# An antibody at the acidic loop of an AsnC-type protein

A glutamate marks this site, sitting in an acidic loop near a helix with exposed hydrophobic side chains. The target is an HTH asnC-type domain-containing protein from Methanomassiliicoccales, and the binder is an antibody Fv. Every structure and binding outcome here is computed, not measured.

Target: MVAVDDMNRRILNLLKADGKLTYREIAAKLRRSPSTVRDRIRRMEDYNVILGYAAIVDREITGMKADAIVLADVEDGVSVRDLRKLNGVDGVAEVSAVSGDRRVIIRIRAHDSETLDTIISNKLIPAGLKDVEVRIIMEEIMRFPGTN

Starting design: VH: EVQLQQSGPELVQPGASVKISCKTSGYDITDYATHWVKQSHGKSLEWIGGIKAYSNDTSYKQSFKDKATLTVDKSSSTAYMELNSLTSEDSAVYYCATMIFKYWGQGTLVTVSA VL: DILLTQSPAILSVSPGERVSFSCRASQSIYGNLHWFQQRINGSPRLLIEYADTLQSGIPSRFSGSGSGTDFTLTINSVESEDIADYYCQQRLRRPDTFGSGTKLEIK

A model of the two together, with the target as the first chain:
């Protein structure tokens, strides 16, 4: 088990703001040796404190014009946990259980509205989702550093 | 094998109440909602409402909200629908259904005499 | 409420013919369209879920298609046991609704 002490928290905060910082850059900011920073980062990676690194990409450049949030409930007899089967479905970026009448929120990124409707019809509905409400994301006002 | 066995036909007078039972077997009644459906003579199917046995959550079509009351007795694996203040328009066959409408009861004829 | 309009009200066909039943939703229900058969004096029987998923124990001559608002049930070679009323259902949005039905007759 890797404890998240004050130094690890400071490393994580720096990486959340800029994931491309080198060990030397982080070490300089923390007034520590680069080898200490490297060892701590590698341990956090090995113990799944750091789950991964990803580029945050402009959706307009990638052509994903139908970025949407889907609110839904599940059919009677379907568990919210059964929705794990949506993992890896192309276009489905995130599935979360939420409070309220519609107990599921799904982030979908699709090329166009026709593709979005196809994902809903062919993947979401057969998975047991109902009472579907779709909100197209018109503009991202703030994204960085996000929910990390 | 999943079975839903409904109570027998009812002949009742206007203004009375009737309670229809739907006894289930072959599955755990708490795993799926029990739905109730009305079919008037020569007409289509009309969803009345549903009940989840594990939470007692109910959902009703608005037109039935003051007409029907759904309950469940988990210990006997039996769902119930009570219809109150009966009129001739309530004369119909009533079905219970479960496992997302996969299994249906045999229907209960309710006749409201004038 | 989502209205399901079935057409025609009555289909009369000869044994062995291909027949198609139409169901149209008043608004998009994506793929949330389910088909039921009801023989005389019988309970409804689930044939197809989610527009095209044939249920276990249902003969392969039955098939379904469609999405959005327009849906079709097809029997590719009608048999005498297929004499029944056929209903479509949506349960995407409460209240759950059924179509008015199509009666299949064999001549």
């Amino acid at each position: 088990m890797v404890a998240v002490d004050d130094m690890n928290r400071r490393i994580l905060n720096l990486l959340k703001a800029d994931g491309k910082l080198t060990y030397r850059e982080i070490a300089a900011k923390l007034r520590r040796s680069p080898s200490t920073v490297r060892d701590r980062i590698r341990r956090m990676e090995d113990y799944n404190v750091i789950l991964g690194y990803a580029a945050i990409v402009d959706r307009e450049i990638t052509g994903m014009k139908a970025d949407a949030i889907v609110l839904a409930d599940v059919e009677d007899g379907v568990s919210v946990r059964d929705l794990r089967k949506l993992n890896g479905v192309d276009g489905v970026a995130e599935v979360s259980a939420v409070s309220g009448d519609r107990r599921v929120i799904i982030r979908i990124r699709a090329h166009d509205s026709e593709t979005l409707d196809t994902i809903i019809s062919n993947k979401l509905i057969p998975a047991g989702l109902k009472d579907v409400e779709v909100r197209i994301i018109m503009e991202e006002i703030m994204r960085f550093p996000g929910t990390n | 094998e999943v079975q839903l066995q409904q109570s027998g036909p009812e002949l009742v007078q206007p203004g009375a109440s009737v309670k229809i039972s739907c006894k289930t077997s072959g599955y755990d009644i708490t795993d799926y909602a029990t739905h109730w459906v009305k079919q008037s003579h020569g007409k289509s199917l009309e969803w009345i409402g549903g009940i989840k046995a594990y939470s007692n959550d109910t959902s009703y079509k608005q037109s039935f909200k003051d007409k029907a009351t759904l309950t469940v007795d988990k210990s006997s694996s039996t769902a119930y629908m009570e219809l109150n203040s009966l009129t001739s328009e309530d004369s119909a066959v009533y079905y219970c259904a479960t496992m997302i409408f996969k299994y249906w009861g045999q229907g209960t004829l309710v006749t409201v005499s004038a | 409420d989502i209205l399901l309009t079935q057409s025609p009200a009555i289909l009369s066909v000869s044994p062995g013919e291909r027949v198609s039943f139409s169901c149209r939703a008043s608004q998009s229900i994506y793929g949330n369209l389910h088909w039921f058969q009801q023989r005389i004096n019988g309970s409804p029987r689930l044939l197809i879920e989610y527009a095209d998923t044939l249920q276990s124990g249902i003969p392969s001559r039955f098939s379904g298609s469609g999405s959005g608002t327009d849906f079709t049930l097809t029997i590719n070679s009608v048999e005498s046991e297929d004499i029944a009323d056929y209903y479509c259902q949506q349960r995407l949005r409460r209240p759950d609704t059924f179509g008015s039905g199509t009666k299949l007759e064999i001549k």

Antibody residues carry H: or L: for the heavy or light chain, and target residues have no prefix. Numbering is sequential along each chain. Each round mutates the reference, the best design so far, beginning with the starting design.

## CDR-L1 and the helix

Round 1 puts asparagine in place of H:Asp31, which grazes Gly77, and valine in place of L:Tyr30, which rests against Ile120, Ser121, Ile125 and Val132. Predicted binding deteriorates sharply. No reliable pose emerges, and valine may be too short to cover this largely hydrophobic patch.

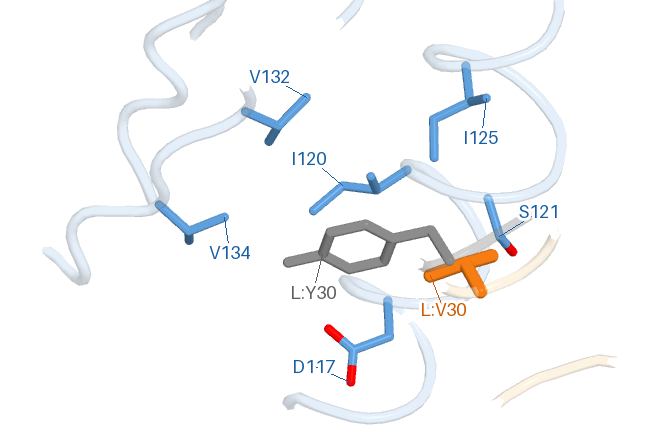
Valine in place of L:Tyr30 near Ile120, Ile125 and Val132, with the old side chain gray, the new one orange and the target blue. These views use one predicted model apiece and draw its polar contacts as dashes; the text counts only contacts that most of the models share.

Round 2 tries serine in place of H:Asp31 and arginine in place of L:Tyr30, at the same contacts. The pair is expected to weaken binding greatly. The placement is uncertain; arginine has reach, but its charge probably suits the isoleucines poorly.

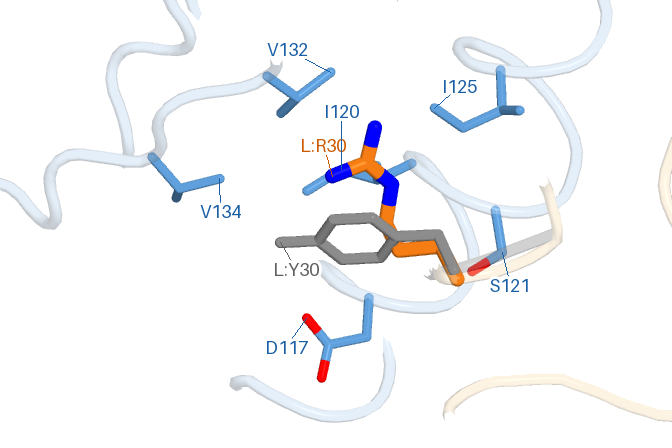
Arginine in place of L:Tyr30 near Ile120 and Ile125, overlaid on the reference pose.

## The acidic loop and its neighbors

Round 3 brings valine in place of H:Ala33, which touches Asp76, and isoleucine in place of H:Lys52, which forms a salt bridge with Asp76 and lies near Arg103. Predicted affinity falls steeply, leaving no dependable pose. Branched hydrophobic groups may crowd the aspartate without offering it a polar partner.

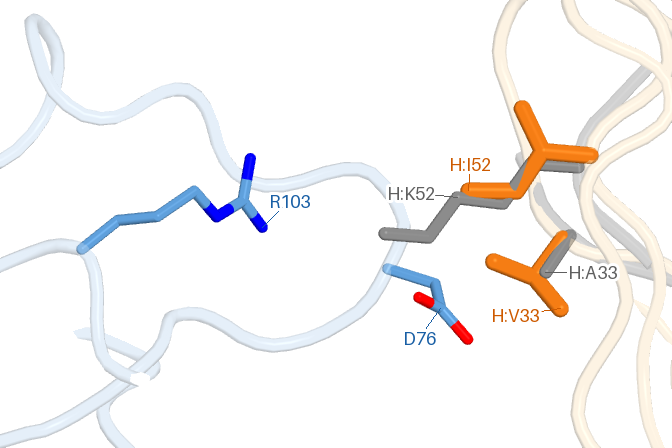
Valine at H:33 and isoleucine at H:52 near Asp76 and Arg103, overlaid on the reference pose.

Round 4 has aspartate in place of H:Tyr32, which lies against Gly77, and isoleucine in place of L:Tyr50, which hydrogen-bonds to Glu75 and covers Ile125 and Pro126. Modelled binding is far worse, and the pose is unresolved. Aspartate may repel the acidic loop, while isoleucine cannot donate that hydrogen bond.

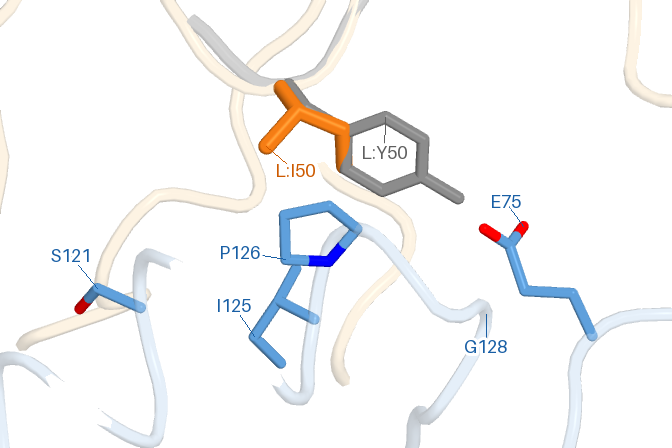
Isoleucine in place of L:Tyr50 near Glu75, Ile125 and Pro126, overlaid on the reference pose.

## The light chain around Ile125

Round 5 uses threonine in place of L:Gly31, which brushes Ser121 and Ile125, and leucine in place of L:Asn32, which contacts Ile125. These mutations are expected to weaken binding severely. With no trustworthy structure, crowding against the helix is only a guess.

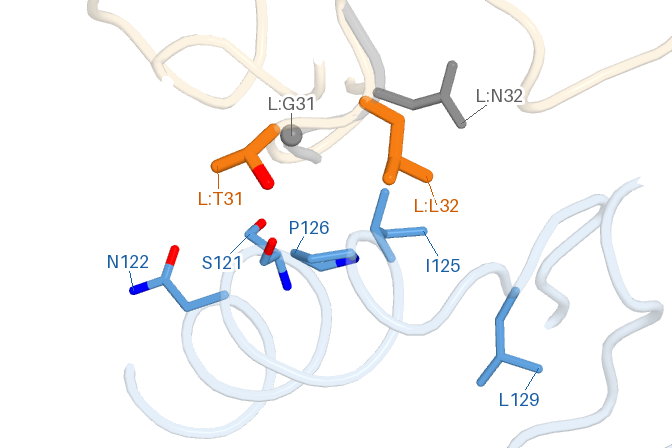
Threonine at L:31 and leucine at L:32 near Ser121 and Ile125, overlaid on the reference pose.

Round 6 sets arginine in place of L:Asn32, beside Ile125, and phenylalanine in place of L:Tyr50, the partner of Glu75. Computed affinity drops far below the reference, without a settled pose. Either the missing hydroxyl or arginine's bulk could be responsible.

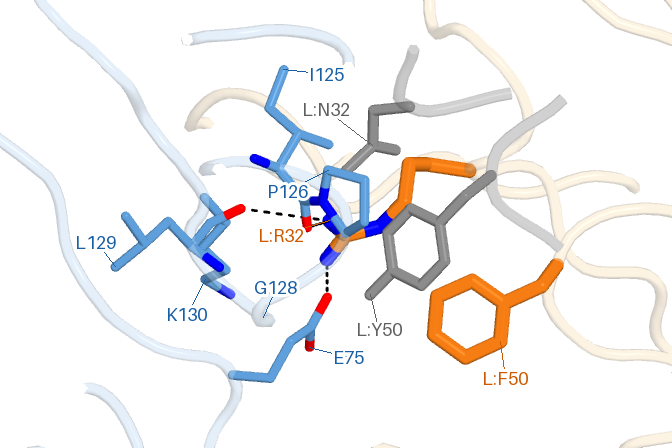
Arginine at L:32 and phenylalanine at L:50 near Glu75, Ile125 and Pro126.

Round 7 combines serine in place of H:Asp31, at the edge of Gly77, with tryptophan in place of L:Tyr50, between Glu75 and the helix. Predicted binding deteriorates greatly. The pose is unclear, but the larger ring probably cannot reproduce tyrosine's hydrogen-bond geometry.

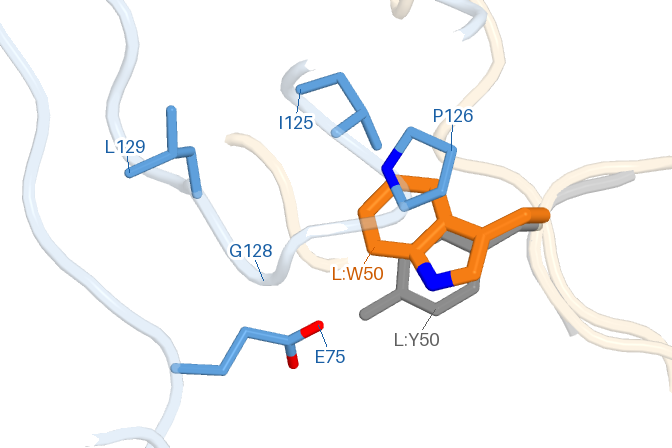
Tryptophan in place of L:Tyr50 near Glu75, Ile125 and Pro126, overlaid on the reference pose.

## CDR-L3 and the Asp131 loop

Round 8 puts valine in place of L:Leu92 and isoleucine in place of L:Arg93. The leucine lies against Lys130 and Val132 and shares a backbone hydrogen bond with Asp131. The arginine, near Arg102, pairs with Asp131 and hydrogen-bonds to Val132's backbone. Binding is expected to weaken greatly, and no firm pose results. Adjacent side chains that branch near the backbone might disturb the pairing of these loops.

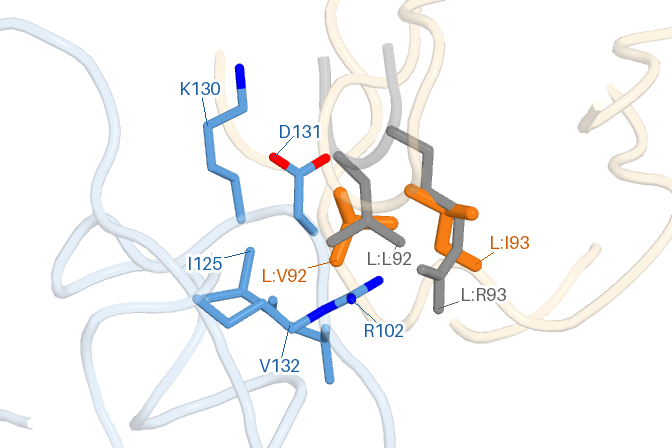
Valine at L:92 and isoleucine at L:93 near Lys130, Asp131 and Val132.

## The helix at Ser121

Round 9 introduces phenylalanine in place of L:Tyr30, on the hydrophobic patch, and proline in place of L:Gly31, skimming Ser121 and Ile125. Predicted affinity falls heavily, with the placement in doubt. Proline may distort the loop, though the lost hydroxyl could also matter.

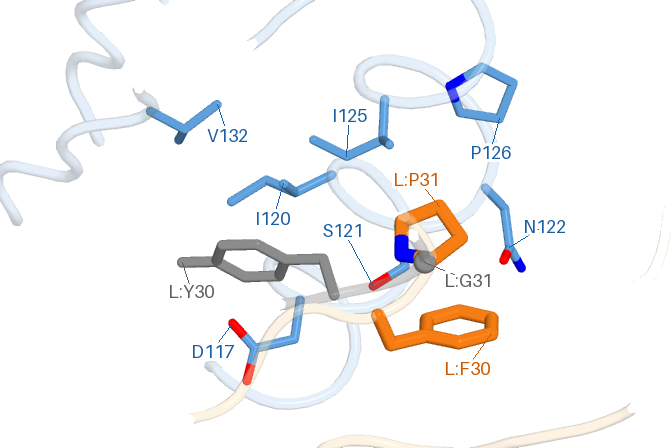
Phenylalanine at L:30 and proline at L:31 near Ile120, Ser121 and Ile125, overlaid on the reference pose.

Round 10 pairs glutamate in place of H:Ser55, which has no lasting target contact, with serine in place of L:Gly31, just within reach of the helix. Modelled binding improves, and this becomes the reference. L:Ser31 nestles against Ser121 and hydrogen-bonds to its backbone, while H:Glu55 finds no stable partner. The small polar serine is the likelier contributor, although it is not tested alone.

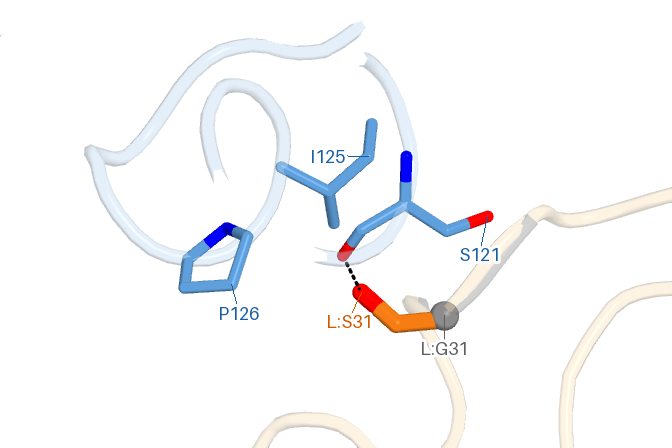
Serine in place of L:Gly31 near Ser121, Ile125 and Pro126.

## Around Glu75 and Asp76

Round 11 tries leucine in place of H:Ile100, which touches Glu75 and Asp76, and glutamate in place of L:Arg91, which forms a salt bridge with Glu75 and a backbone hydrogen bond to Lys130. This is expected to weaken binding drastically. The pose is indeterminate, but reversing the charge beside Glu75 plausibly turns attraction into repulsion.

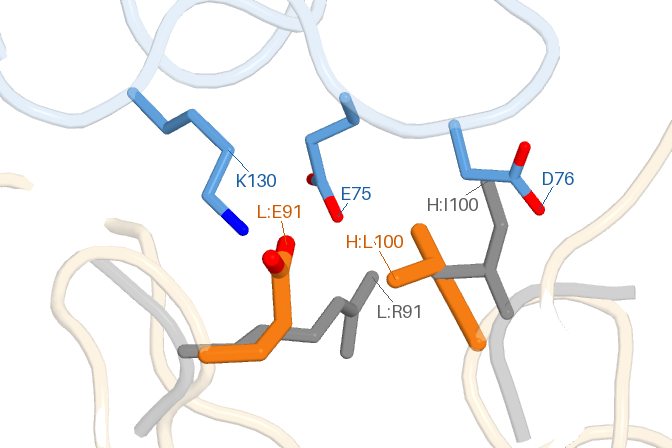
Leucine at H:100 and glutamate at L:91 near Glu75, Asp76 and Lys130, overlaid on the reference pose.

Round 12 places arginine in place of H:Tyr32, against Gly77, and serine in place of L:Arg93, which sits near Arg102 and bonds to Val132's backbone. Predicted affinity holds steady, so the reference stays. H:Arg32 keeps the Gly77 contact and gains a salt bridge and hydrogen bond with Asp76. L:Ser93 only grazes Asp131, and L:Arg91 loses its bond to Lys130. Gains and losses may cancel.

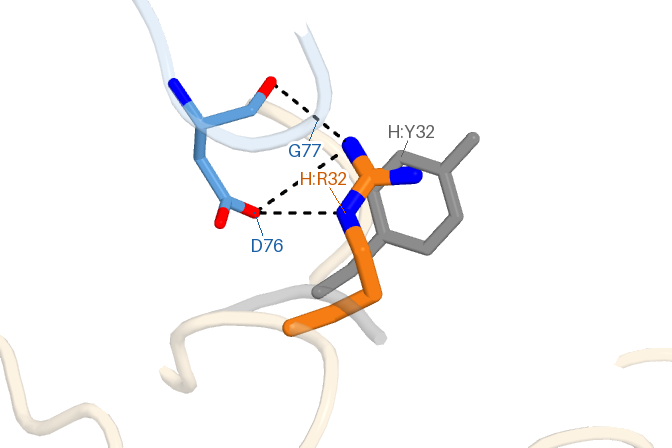
Arginine in place of H:Tyr32 near Asp76 and Gly77.

Round 13 has tyrosine in place of H:Lys52, now against Asp76 and near Arg103, and glutamate in place of L:Tyr50, which links Glu75 to the helix. Computed binding deteriorates markedly, with no credible pose. A carboxylate probably repels Glu75, and a ring may crowd Asp76.

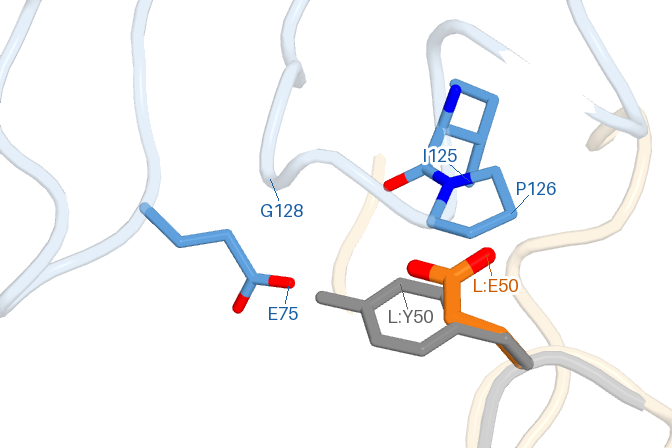
Glutamate in place of L:Tyr50 near Glu75, Ile125 and Pro126, overlaid on the reference pose.

## Between the helix and the acidic loop

Round 14 brings aspartate in place of H:Thr30, which has no persistent contact, and serine in place of L:Asn32, against Ile125. The pair is expected to improve binding and is carried forward. H:Asp30 stays clear of the target, L:Ser32 only brushes Ile125, and H:His35 gains a hydrogen bond to Asp76. The smaller serine may let the antibody settle differently, but the contacts leave the cause open.

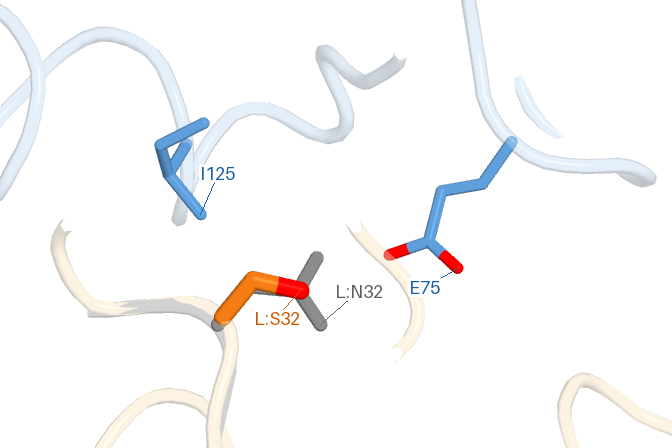
Serine in place of L:Asn32 near Glu75 and Ile125.

Round 15 uses threonine in place of H:Glu55, now skimming Arg103, and serine in place of L:Tyr50, still spanning Glu75, Ile125 and Pro126. Predicted affinity falls sharply. H:Thr55 makes no lasting contact, and L:Ser50 misses Glu75 and scarcely reaches the helix. L:Tyr30 also trades Ile125 and Val132 for Asp117. A hydroxyl apparently needs the ring's reach and surface here.

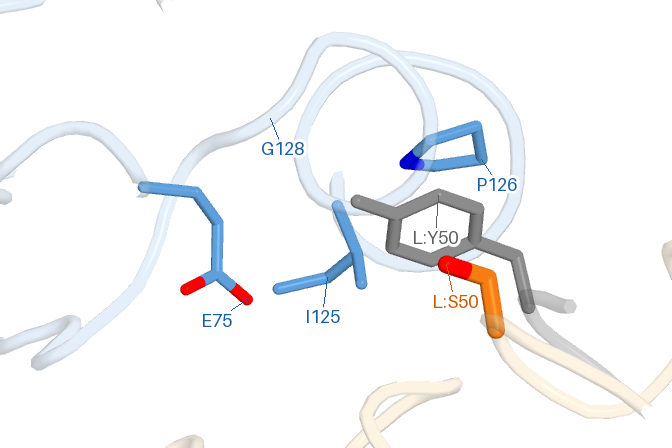
Serine in place of L:Tyr50 near Glu75, Ile125 and Pro126.

Round 16 puts asparagine in place of H:Lys52, by now only brushing Asp76, and arginine in place of H:Ile100, against Glu75 and Asp76. Modelled binding improves, giving a new reference. H:Asn52 remains peripheral, while H:Arg100 lies along Glu75 and hydrogen-bonds to Asp76's backbone. H:Tyr32 gains contact with Asp76, though the H:His35 bond and the L:Arg91 bond to Lys130 disappear. A long, positive donor plausibly suits this acidic loop, but the mutations are not separated.

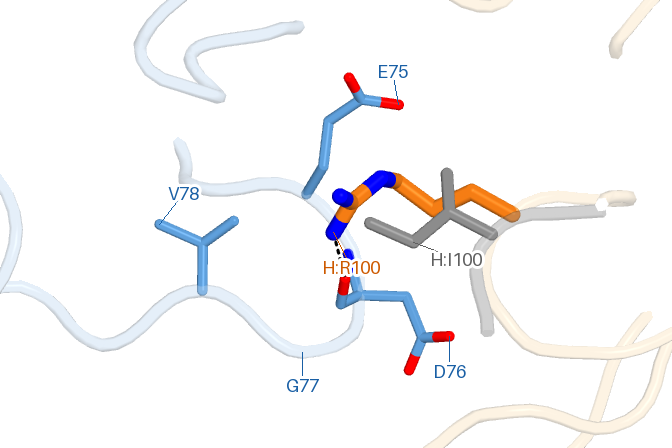
Arginine in place of H:Ile100 near Glu75, Asp76 and Gly77.

## What the site asks of a binder

The round 16 design is the best overall, with a confidently modelled interface and far better predicted binding than the start. It carries H:Asp30, H:Asn52, H:Glu55, H:Arg100, L:Ser31 and L:Ser32.

Final design: VH: EVQLQQSGPELVQPGASVKISCKTSGYDIDDYATHWVKQSHGKSLEWIGGINAYENDTSYKQSFKDKATLTVDKSSSTAYMELNSLTSEDSAVYYCATMRFKYWGQGTLVTVSA VL: DILLTQSPAILSVSPGERVSFSCRASQSIYSSLHWFQQRINGSPRLLIEYADTLQSGIPSRFSGSGSGTDFTLTINSVESEDIADYYCQQRLRRPDTFGSGTKLEIK

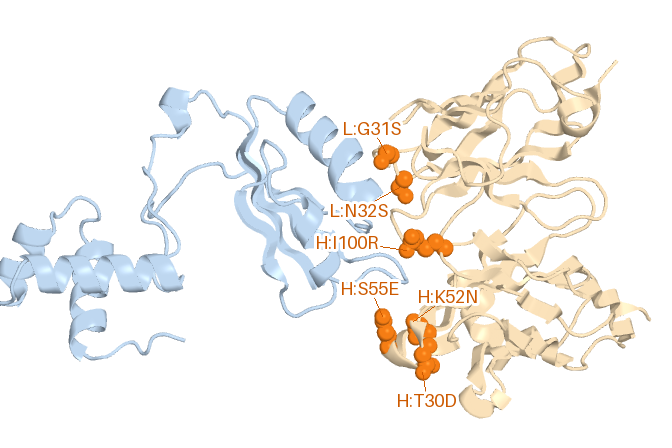
The final complex, with the target pale blue, the binder pale orange and the mutated side chains as orange spheres.

Because every round pairs mutations, preferences at single positions are inferences. The predictions favor positive charge and hydrogen-bond donors around Glu75 and Asp76: L:Arg91 for the salt bridge, H:Arg100 along the loop, and a small H:Ala33 whose backbone bonds to Asp76. H:32 accommodates tyrosine or arginine.

On the helix, they favor tyrosine at L:30 over Ile120, Ile125 and Val132, tyrosine at L:50 joining Glu75 to Ile125 and Pro126, and small polar serines at L:31 and L:32. L:Leu92 holds the neighboring loop through packing and a backbone bond to Asp131, while L:Arg93 appears more negotiable.

They disfavor replacing either light-chain tyrosine, even with another aromatic, placing acids directly against the acidic loop, putting proline or bulk at L:31 and L:32, and bringing large hydrophobic groups to H:52.